# Side chain by side chain: a minibinder for ADP-ribose pyrophosphatase

The target is an ADP-ribose pyrophosphatase from Lactobacillaceae, and the binder is a helical miniprotein of 77 residues.

Target sequence: MEFEEKVKKVEHVFDGKIIDLDIETVELPNGKEAKREIIRHQGAVAIIAITDENKMVFIKQWRAPLGQVTLEVPAGKIEPGEDPNVTAVRELNEETRFEADKLEFINTFYTSPGFADEKMYMYHAVNLKPVKDELPQDSDEFLELVELSLPEVEQAIAEGLICDSKTLIAVMYWKLMQ

Starting binder: GPPPSRAARRRARRLRRLYERAKELEREKREAWEAAERAPDVSREEKERAEREWKEARNGWAVAAQRWMRAEYELEQ

Backbone model:
Amino acid sequence: MEFEEKVKKVEHVFDGKIIDLDIETVELPNGKEAKREIIRHQGAVAIIAITDENKMVFIKQWRAPLGQVTLEVPAGKIEPGEDPNVTAVRELNEETRFEADKLEFINTFYTSPGFADEKMYMYHAVNLKPVKDELPQDSDEFLELVELSLPEVEQAIAEGLICDSKTLIAVMYWKLMQ
Amino acid sequence: GPPPSRAARRRARRLRRLYERAKELEREKREAWEAAERAPDVSREEKERAEREWKEARNGWAVAAQRWMRAEYELEQ
């Protein structure tokens, strides 16, 4: 491996509910050692959901790391042992109370590979309809459902309310679907 | 379009029954998990097992709902 940094030691610094923080001591290709600060994450799904009125579904929520409210596509963490496509089906119900004929896989991407292994799986919810039965929701989540037309999305981007990578990717994909 | 086949209608009814069974199983596992969480003499391992069983049932219910809905949509085409 021409670029490989061989792991020599792993120090588990923090084991959190959402993230784990490791410090790796690695051997560089030139034989010298370096330290890498790495956030471990289970990964997540993101869902492109378009209503019959041609509006994209967003979740309005507070993002503590940013200290602000954002509009983001519905998304949820993959639980241990859970297949991402199952995650997408249940998270669509849990966050939006919509269901779909199928969750069509689009692609994956890493959100911040310079320090984190968080992998996003993006799906398109085909033929959106209200759910028949609501799955249980987390009691500590405070979310508001927002539906926007494409011009309204453009305005939200310009104002900085839509500002995260998965949501911007979802909007770009929606524009390509037009 | 042509009316849906007898086989297509039979499949949709089977998927509805599976959905209804999955819904009931989720309720049973959720109640068992909630009871385990309240009980002072239940081990951490047993609480964790009950939660895992509930999550499996929840996921099964979500998938069953999607499959039944898709079958109903296809009948309407």

The target's site includes a helix bearing V86, V89 and R90, a loop with acidic E79 and E82, a strand from E99 to L103, and a loop from K132 to P136. The binder meets it mainly with its second helix, while its first reaches toward D133 and P136 of the target.

All structures and binding effects here come from computation, not experiment. Each variant is compared with the reference, the best design up to that point.

## R30L

What does leucine do at binder position 30? R30, on the first helix, only grazes the target's P136.

The variant ranks far lower and has no reliable pose. Leucine seems a natural partner for proline, and so faint an original contact doesn't explain the loss.

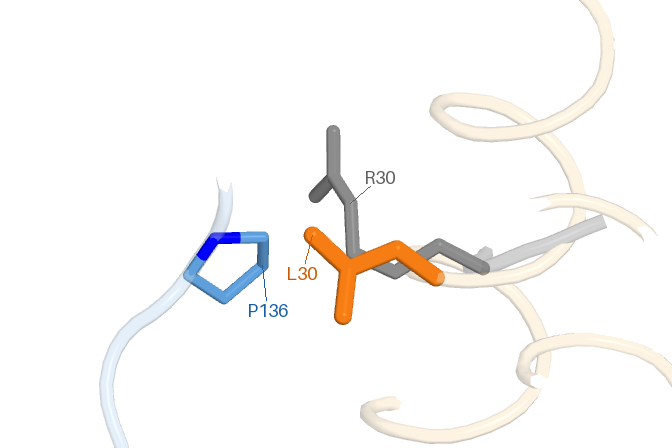
R30L near target P136, with the old side chain in gray, the new one in orange and target residues in blue. Each close-up shows one of several predicted models, with close polar atoms joined by dashes; a bond that most other predictions lack is treated as absent in the text.

## Y19H

Can histidine stand in for Y19? This first-helix tyrosine hydrogen-bonds to the target's D133.

Predicted binding is weaker, and the binder's placement becomes uncertain. Histidine can donate a hydrogen bond too, but may be too short to make this one.

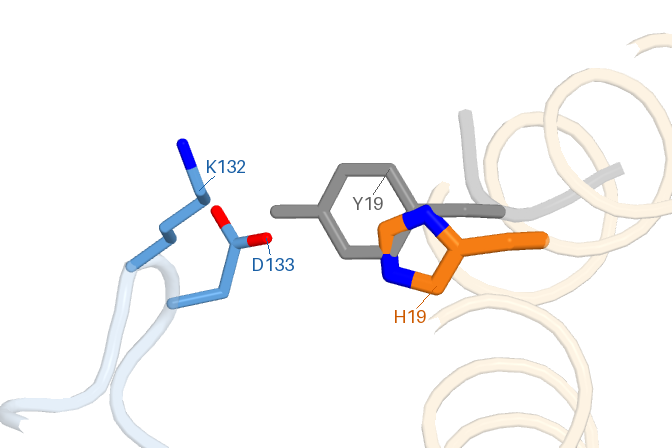
Y19H beside target K132 and D133.

## A62N

How does a polar group fare at position 62? A62, on the binder's second helix, rests against the target's R90.

The modelled interface deteriorates sharply, leaving no trustworthy pose. An amide may be costly to bury here, and asparagine also suits helices poorly.

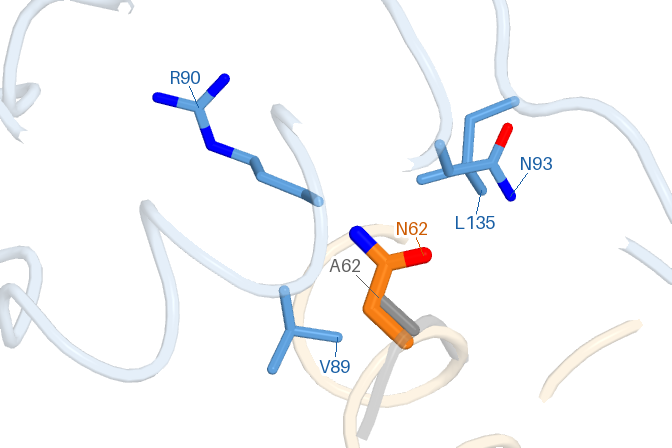
A62N overlaid on the reference pose, with target V89, R90, N93 and L135.

## R70Q

What if position 70 becomes neutral? The binder's R70, late in the second helix, lies near the target's K102, which is also positive.

R70Q is inferior by the score and can't be placed with confidence. Removing a likely repulsion is apparently not enough.

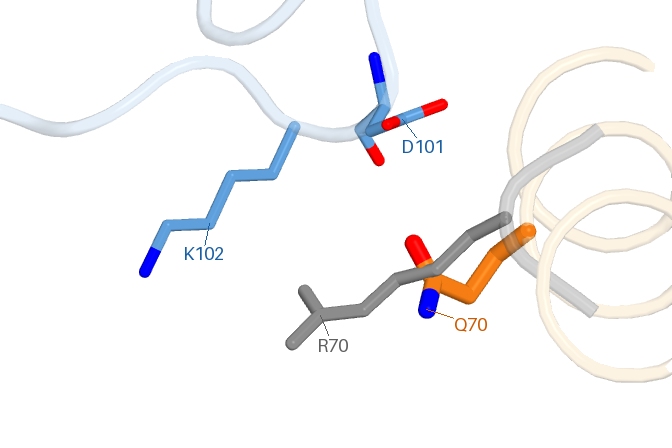
R70Q near target D101 and K102.

## R58M

Does position 58 call for charge or just length? The binder's R58, on the second helix, forms salt bridges with target E79 and E82 while lying against the positive R90.

With methionine, predicted affinity is lower and the pose is unsettled. The lost attraction to the glutamates probably outweighs any relief near R90.

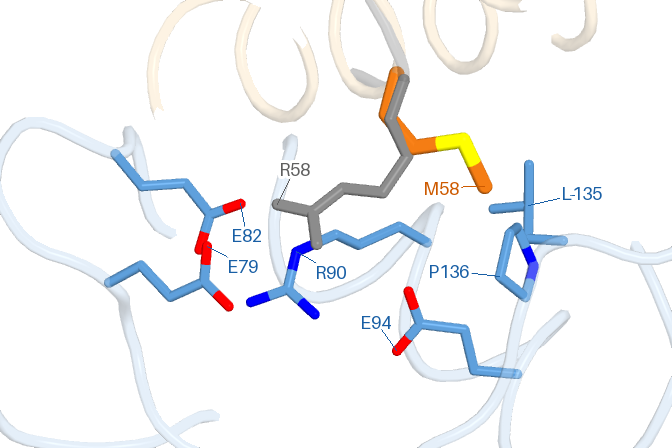
R58M overlaid on the reference pose, with target E79, E82, R90, E94, L135 and P136.

## A62L

What happens when the binder's A62, against target R90, grows into leucine?

The ranking is about the same, and the reference stays. Leucine touches target V89, R90 and L135, but binder K23, V63 and W68 lose packing, so gains and losses may cancel. This suggests that asparagine's trouble was chemistry rather than size.

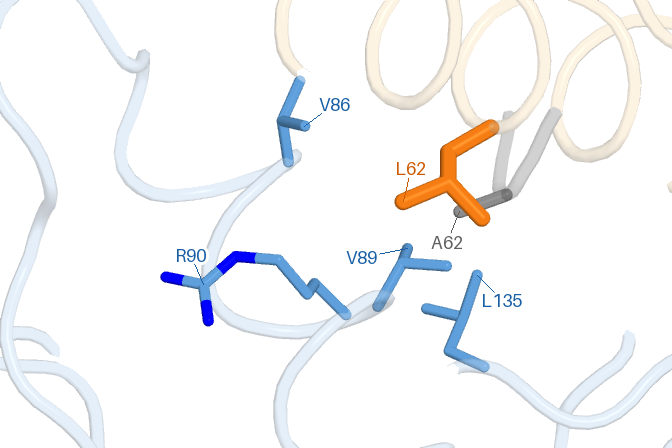
A62L among target V86, V89, R90 and L135.

## R70K

Is lysine interchangeable with the binder's R70, next to target K102?

Predicted binding is much weaker, with no dependable pose. The charge is unchanged, and the contacts don't account for the drop.

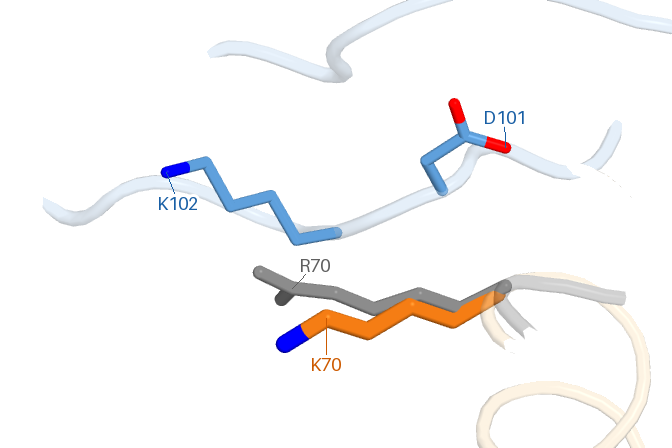
R70K overlaid on the reference pose, with target D101 and K102.

## R70D

What about reversing the charge? Aspartate in place of the binder's R70 would offer target K102 an opposite charge.

This variant ranks far lower, and its position on the target is unresolved. Nearby target D101 might repel it, but with neutral, positive and negative replacements all losing, charge alone is a poor explanation.

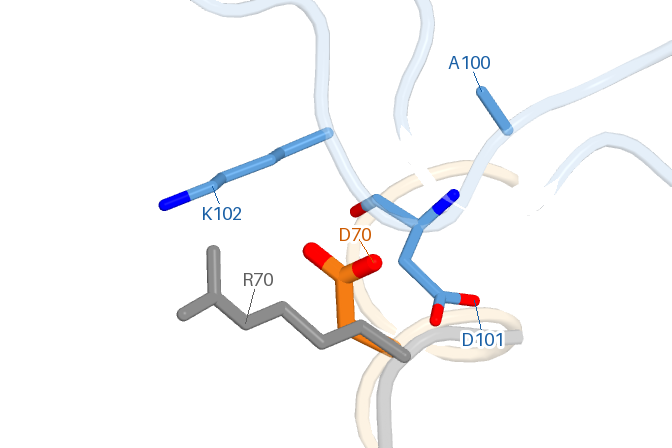
R70D overlaid on the reference pose, with target A100, D101 and K102.

## Y19R and R30Y

What if tyrosine and arginine trade places on the first helix? Binder Y19 hydrogen-bonds to target D133, and R30 brushes P136.

The modelled interface improves, and this becomes the reference. R19 forms a salt bridge with target E99, while Y30 lies against P136. Binder K23 trades its D133 salt bridge for a hydrogen bond to the E134 backbone, and binder E26 and R58 reach target L135. Arginine suits an acidic neighborhood and aromatic rings stack well on proline, so either substitution could contribute.

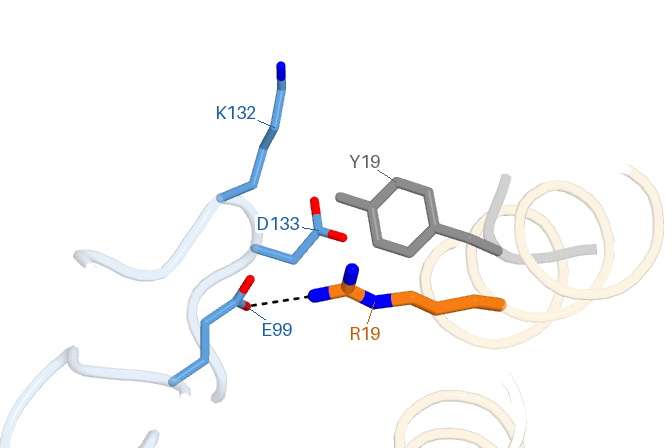
Y19R with target E99, K132 and D133.

## Y30A and Y73E

How does the binder respond to replacing these tyrosines? Y30 covers target P136, and Y73, near the end of the second helix, leans on target K102.

Predicted affinity is far lower, and no clear pose emerges. Alanine offers proline little surface, and glutamate might be repelled by target D101, but the effects can't be separated.

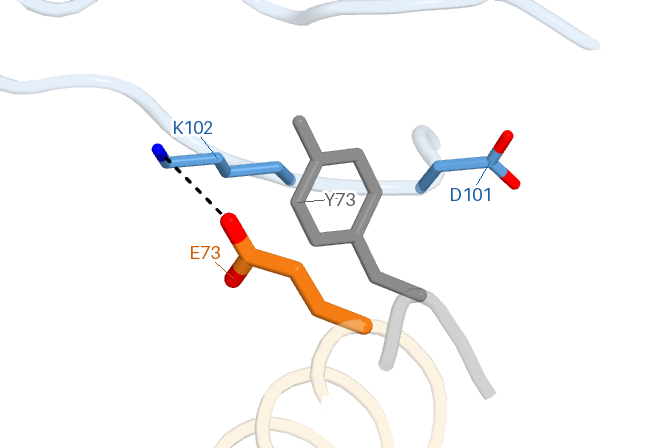
Y73E near target D101 and K102.

## W68Y and R70T

What do smaller residues do late in the second helix? Binder W68 only skims target E99, and R70 now has no consistent partner.

The pair is superior by the score and is carried forward. Neither new residue holds a stable target contact. Elsewhere, binder E26 gains target P136, and W61 and A62 gain R90, while binder K55 loses its salt bridge. The benefit may be indirect, and neither substitution can take sole credit.

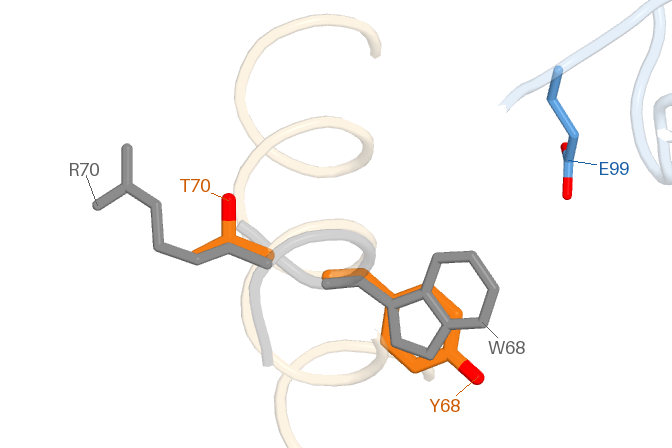
W68Y and R70T, with target E99.

## Y30R and V63R

How do arginines fare at these packing positions? Binder Y30 sits on target P136, and V63, on the second helix, meets target V86.

The modelled interface deteriorates badly, with no convincing pose. Both substitutions put charge against nonpolar side chains, so either could be responsible.

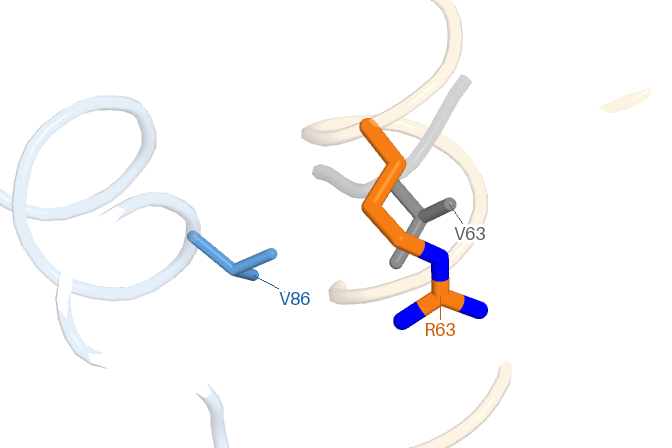
V63R beside target V86.

## W61F

Which ring suits position 61? The binder's W61, in the middle of the second helix, touches target V89, R90, N93 and L135.

Predicted binding is stronger with phenylalanine, which joins the reference. F61 settles against target D133 and L135, and salt bridges return from binder K55 to target E79 and from R58 to E82. The smaller ring may let the helix seat better against the acidic loop.

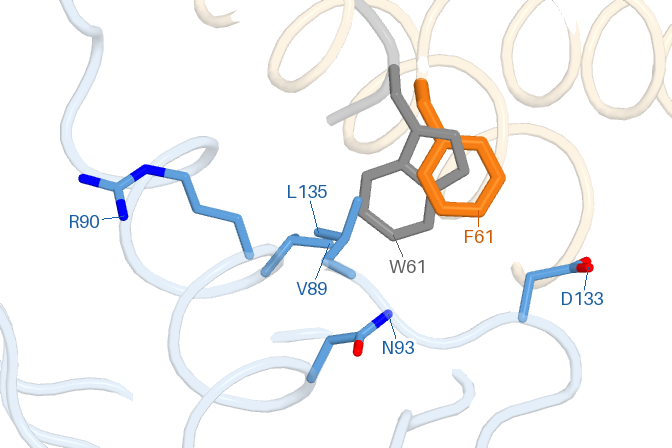
W61F among target V89, R90, N93, D133 and L135.

## N59D

What does a negative charge do at position 59? The binder's N59, on the second helix, hydrogen-bonds to target E82 and touches V86.

N59D ranks far lower. Aspartate gains a salt bridge with target R90, but loses the hydrogen bond and sits near negative E82, while binder V63 slips off V86. Swapping a donor for a repelling charge likely costs more than the new bridge returns.

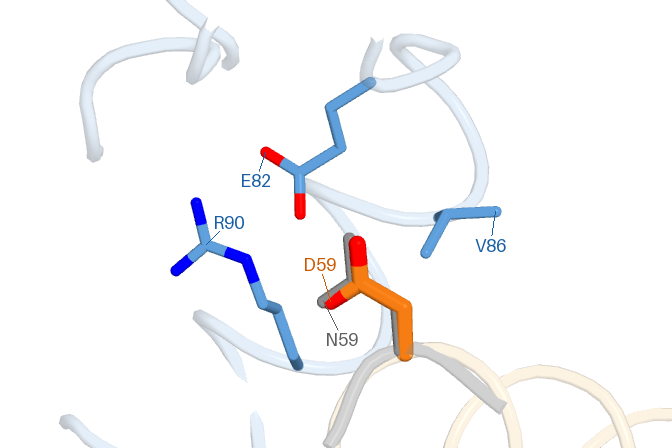
N59D with target E82, V86 and R90.

## E26Y and M69F

Is there room for more aromatic rings? Binder E26, on the first helix, touches target L135, and M69, on the second, lies against target E99 and K129.

The variant is markedly inferior by the score, and its pose is doubtful. Either rigid ring might crowd a spot that a flexible side chain fits.

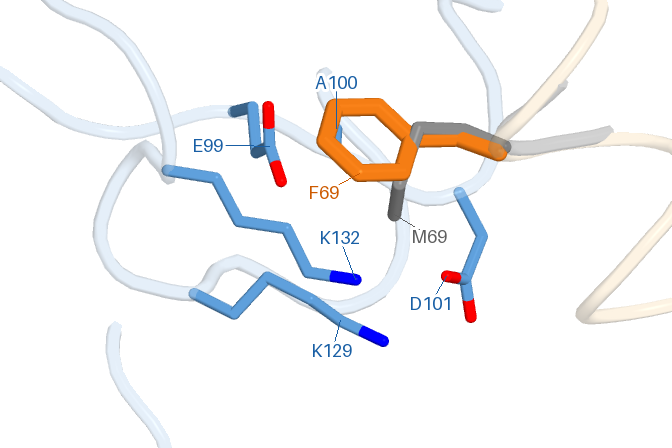
M69F overlaid on the reference pose, with target E99, A100, D101, K129 and K132.

## R19Y and V63F

What if position 19 returns to tyrosine while 63 becomes phenylalanine? Binder R19 now touches target K132 and forms a salt bridge with D133, and V63 contacts target V86.

Predicted affinity is much lower. Y19 hydrogen-bonds to D133 and F63 still meets V86, but binder K23 loses its E134 backbone bond while regaining the D133 salt bridge, and binder M69 leaves target K129. Lost charge at 19, added bulk at 63, or both could be the cause.

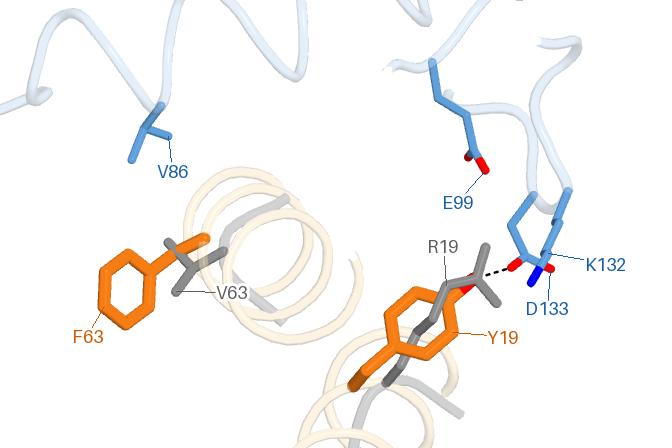
R19Y and V63F with target V86, E99, K132 and D133.

## W54V

Can valine do the job of W54? This tryptophan on the binder's second helix rests against target P136.

Predicted binding is far weaker, and the binder finds no definite placement. Valine is hydrophobic too, but probably can't cover the proline as a broad ring does.

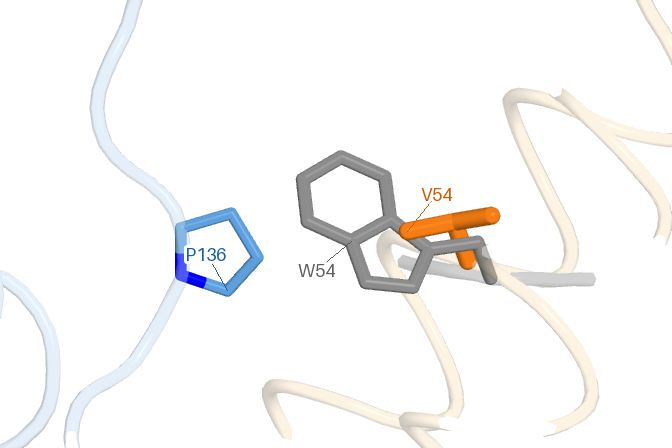
W54V overlaid on the reference pose, with target P136.

## M69L

How does leucine compare with the binder's M69, which contacts target E99 and K129?

The variant ranks higher and becomes the reference. L69 keeps E99 and gives up K129, so the contacts don't explain the gain. Leucine's compact shape and lower flexibility may help.

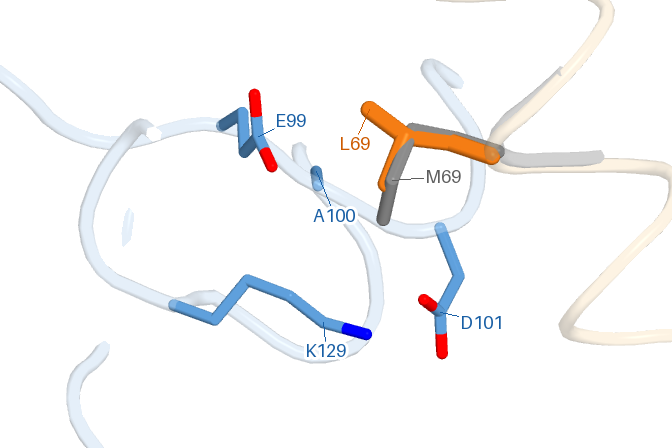
M69L with target E99, A100, D101 and K129.

## The resulting design

The best design overall carries Y19R, R30Y, W61F, W68Y, M69L and R70T. It ranks far higher than the start, and its interface is predicted with confidence.

Final binder: GPPPSRAARRRARRLRRLRERAKELEREKYEAWEAAERAPDVSREEKERAEREWKEARNGFAVAAQRYLTAEYELEQ

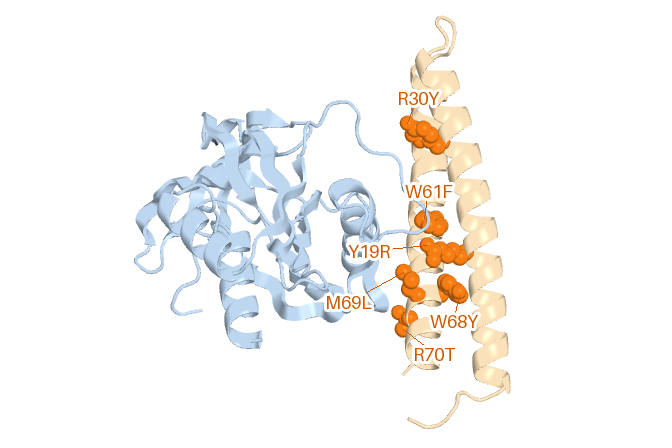
The final complex, with the target in pale blue, the binder in pale orange and side chains that differ from the start as orange spheres.

## What this target wants from a binder

The predictions favor aromatic cover for the target's P136, from binder W54 and Y30, and phenylalanine over tryptophan at binder position 61, beside target L135.

They also favor positive or hydrogen-donating partners for the target's acids. Binder K55 and R58 pair with target E79, R58 and neutral N59 engage E82, and R19 bridges E99 and D133. Binder K23 adds a hydrogen bond to the target's E134 backbone.

Against target V86 and V89, the favored design keeps nonpolar A62 and V63, though leucine is tolerated at 62. Along the target's strand, binder L69 meets E99, Y73 rests on D101, and Q66 and T70 hydrogen-bond to the backbone.

The predictions argue against removing the charge at binder position 58, shrinking W54, or placing aspartate at 59 or asparagine at 62. Leucine at 30, histidine at 19, and glutamine, lysine or aspartate at 70 also fare poorly. Large side chains at 26, 63 and 69 deserve caution, although those were tried only in pairs.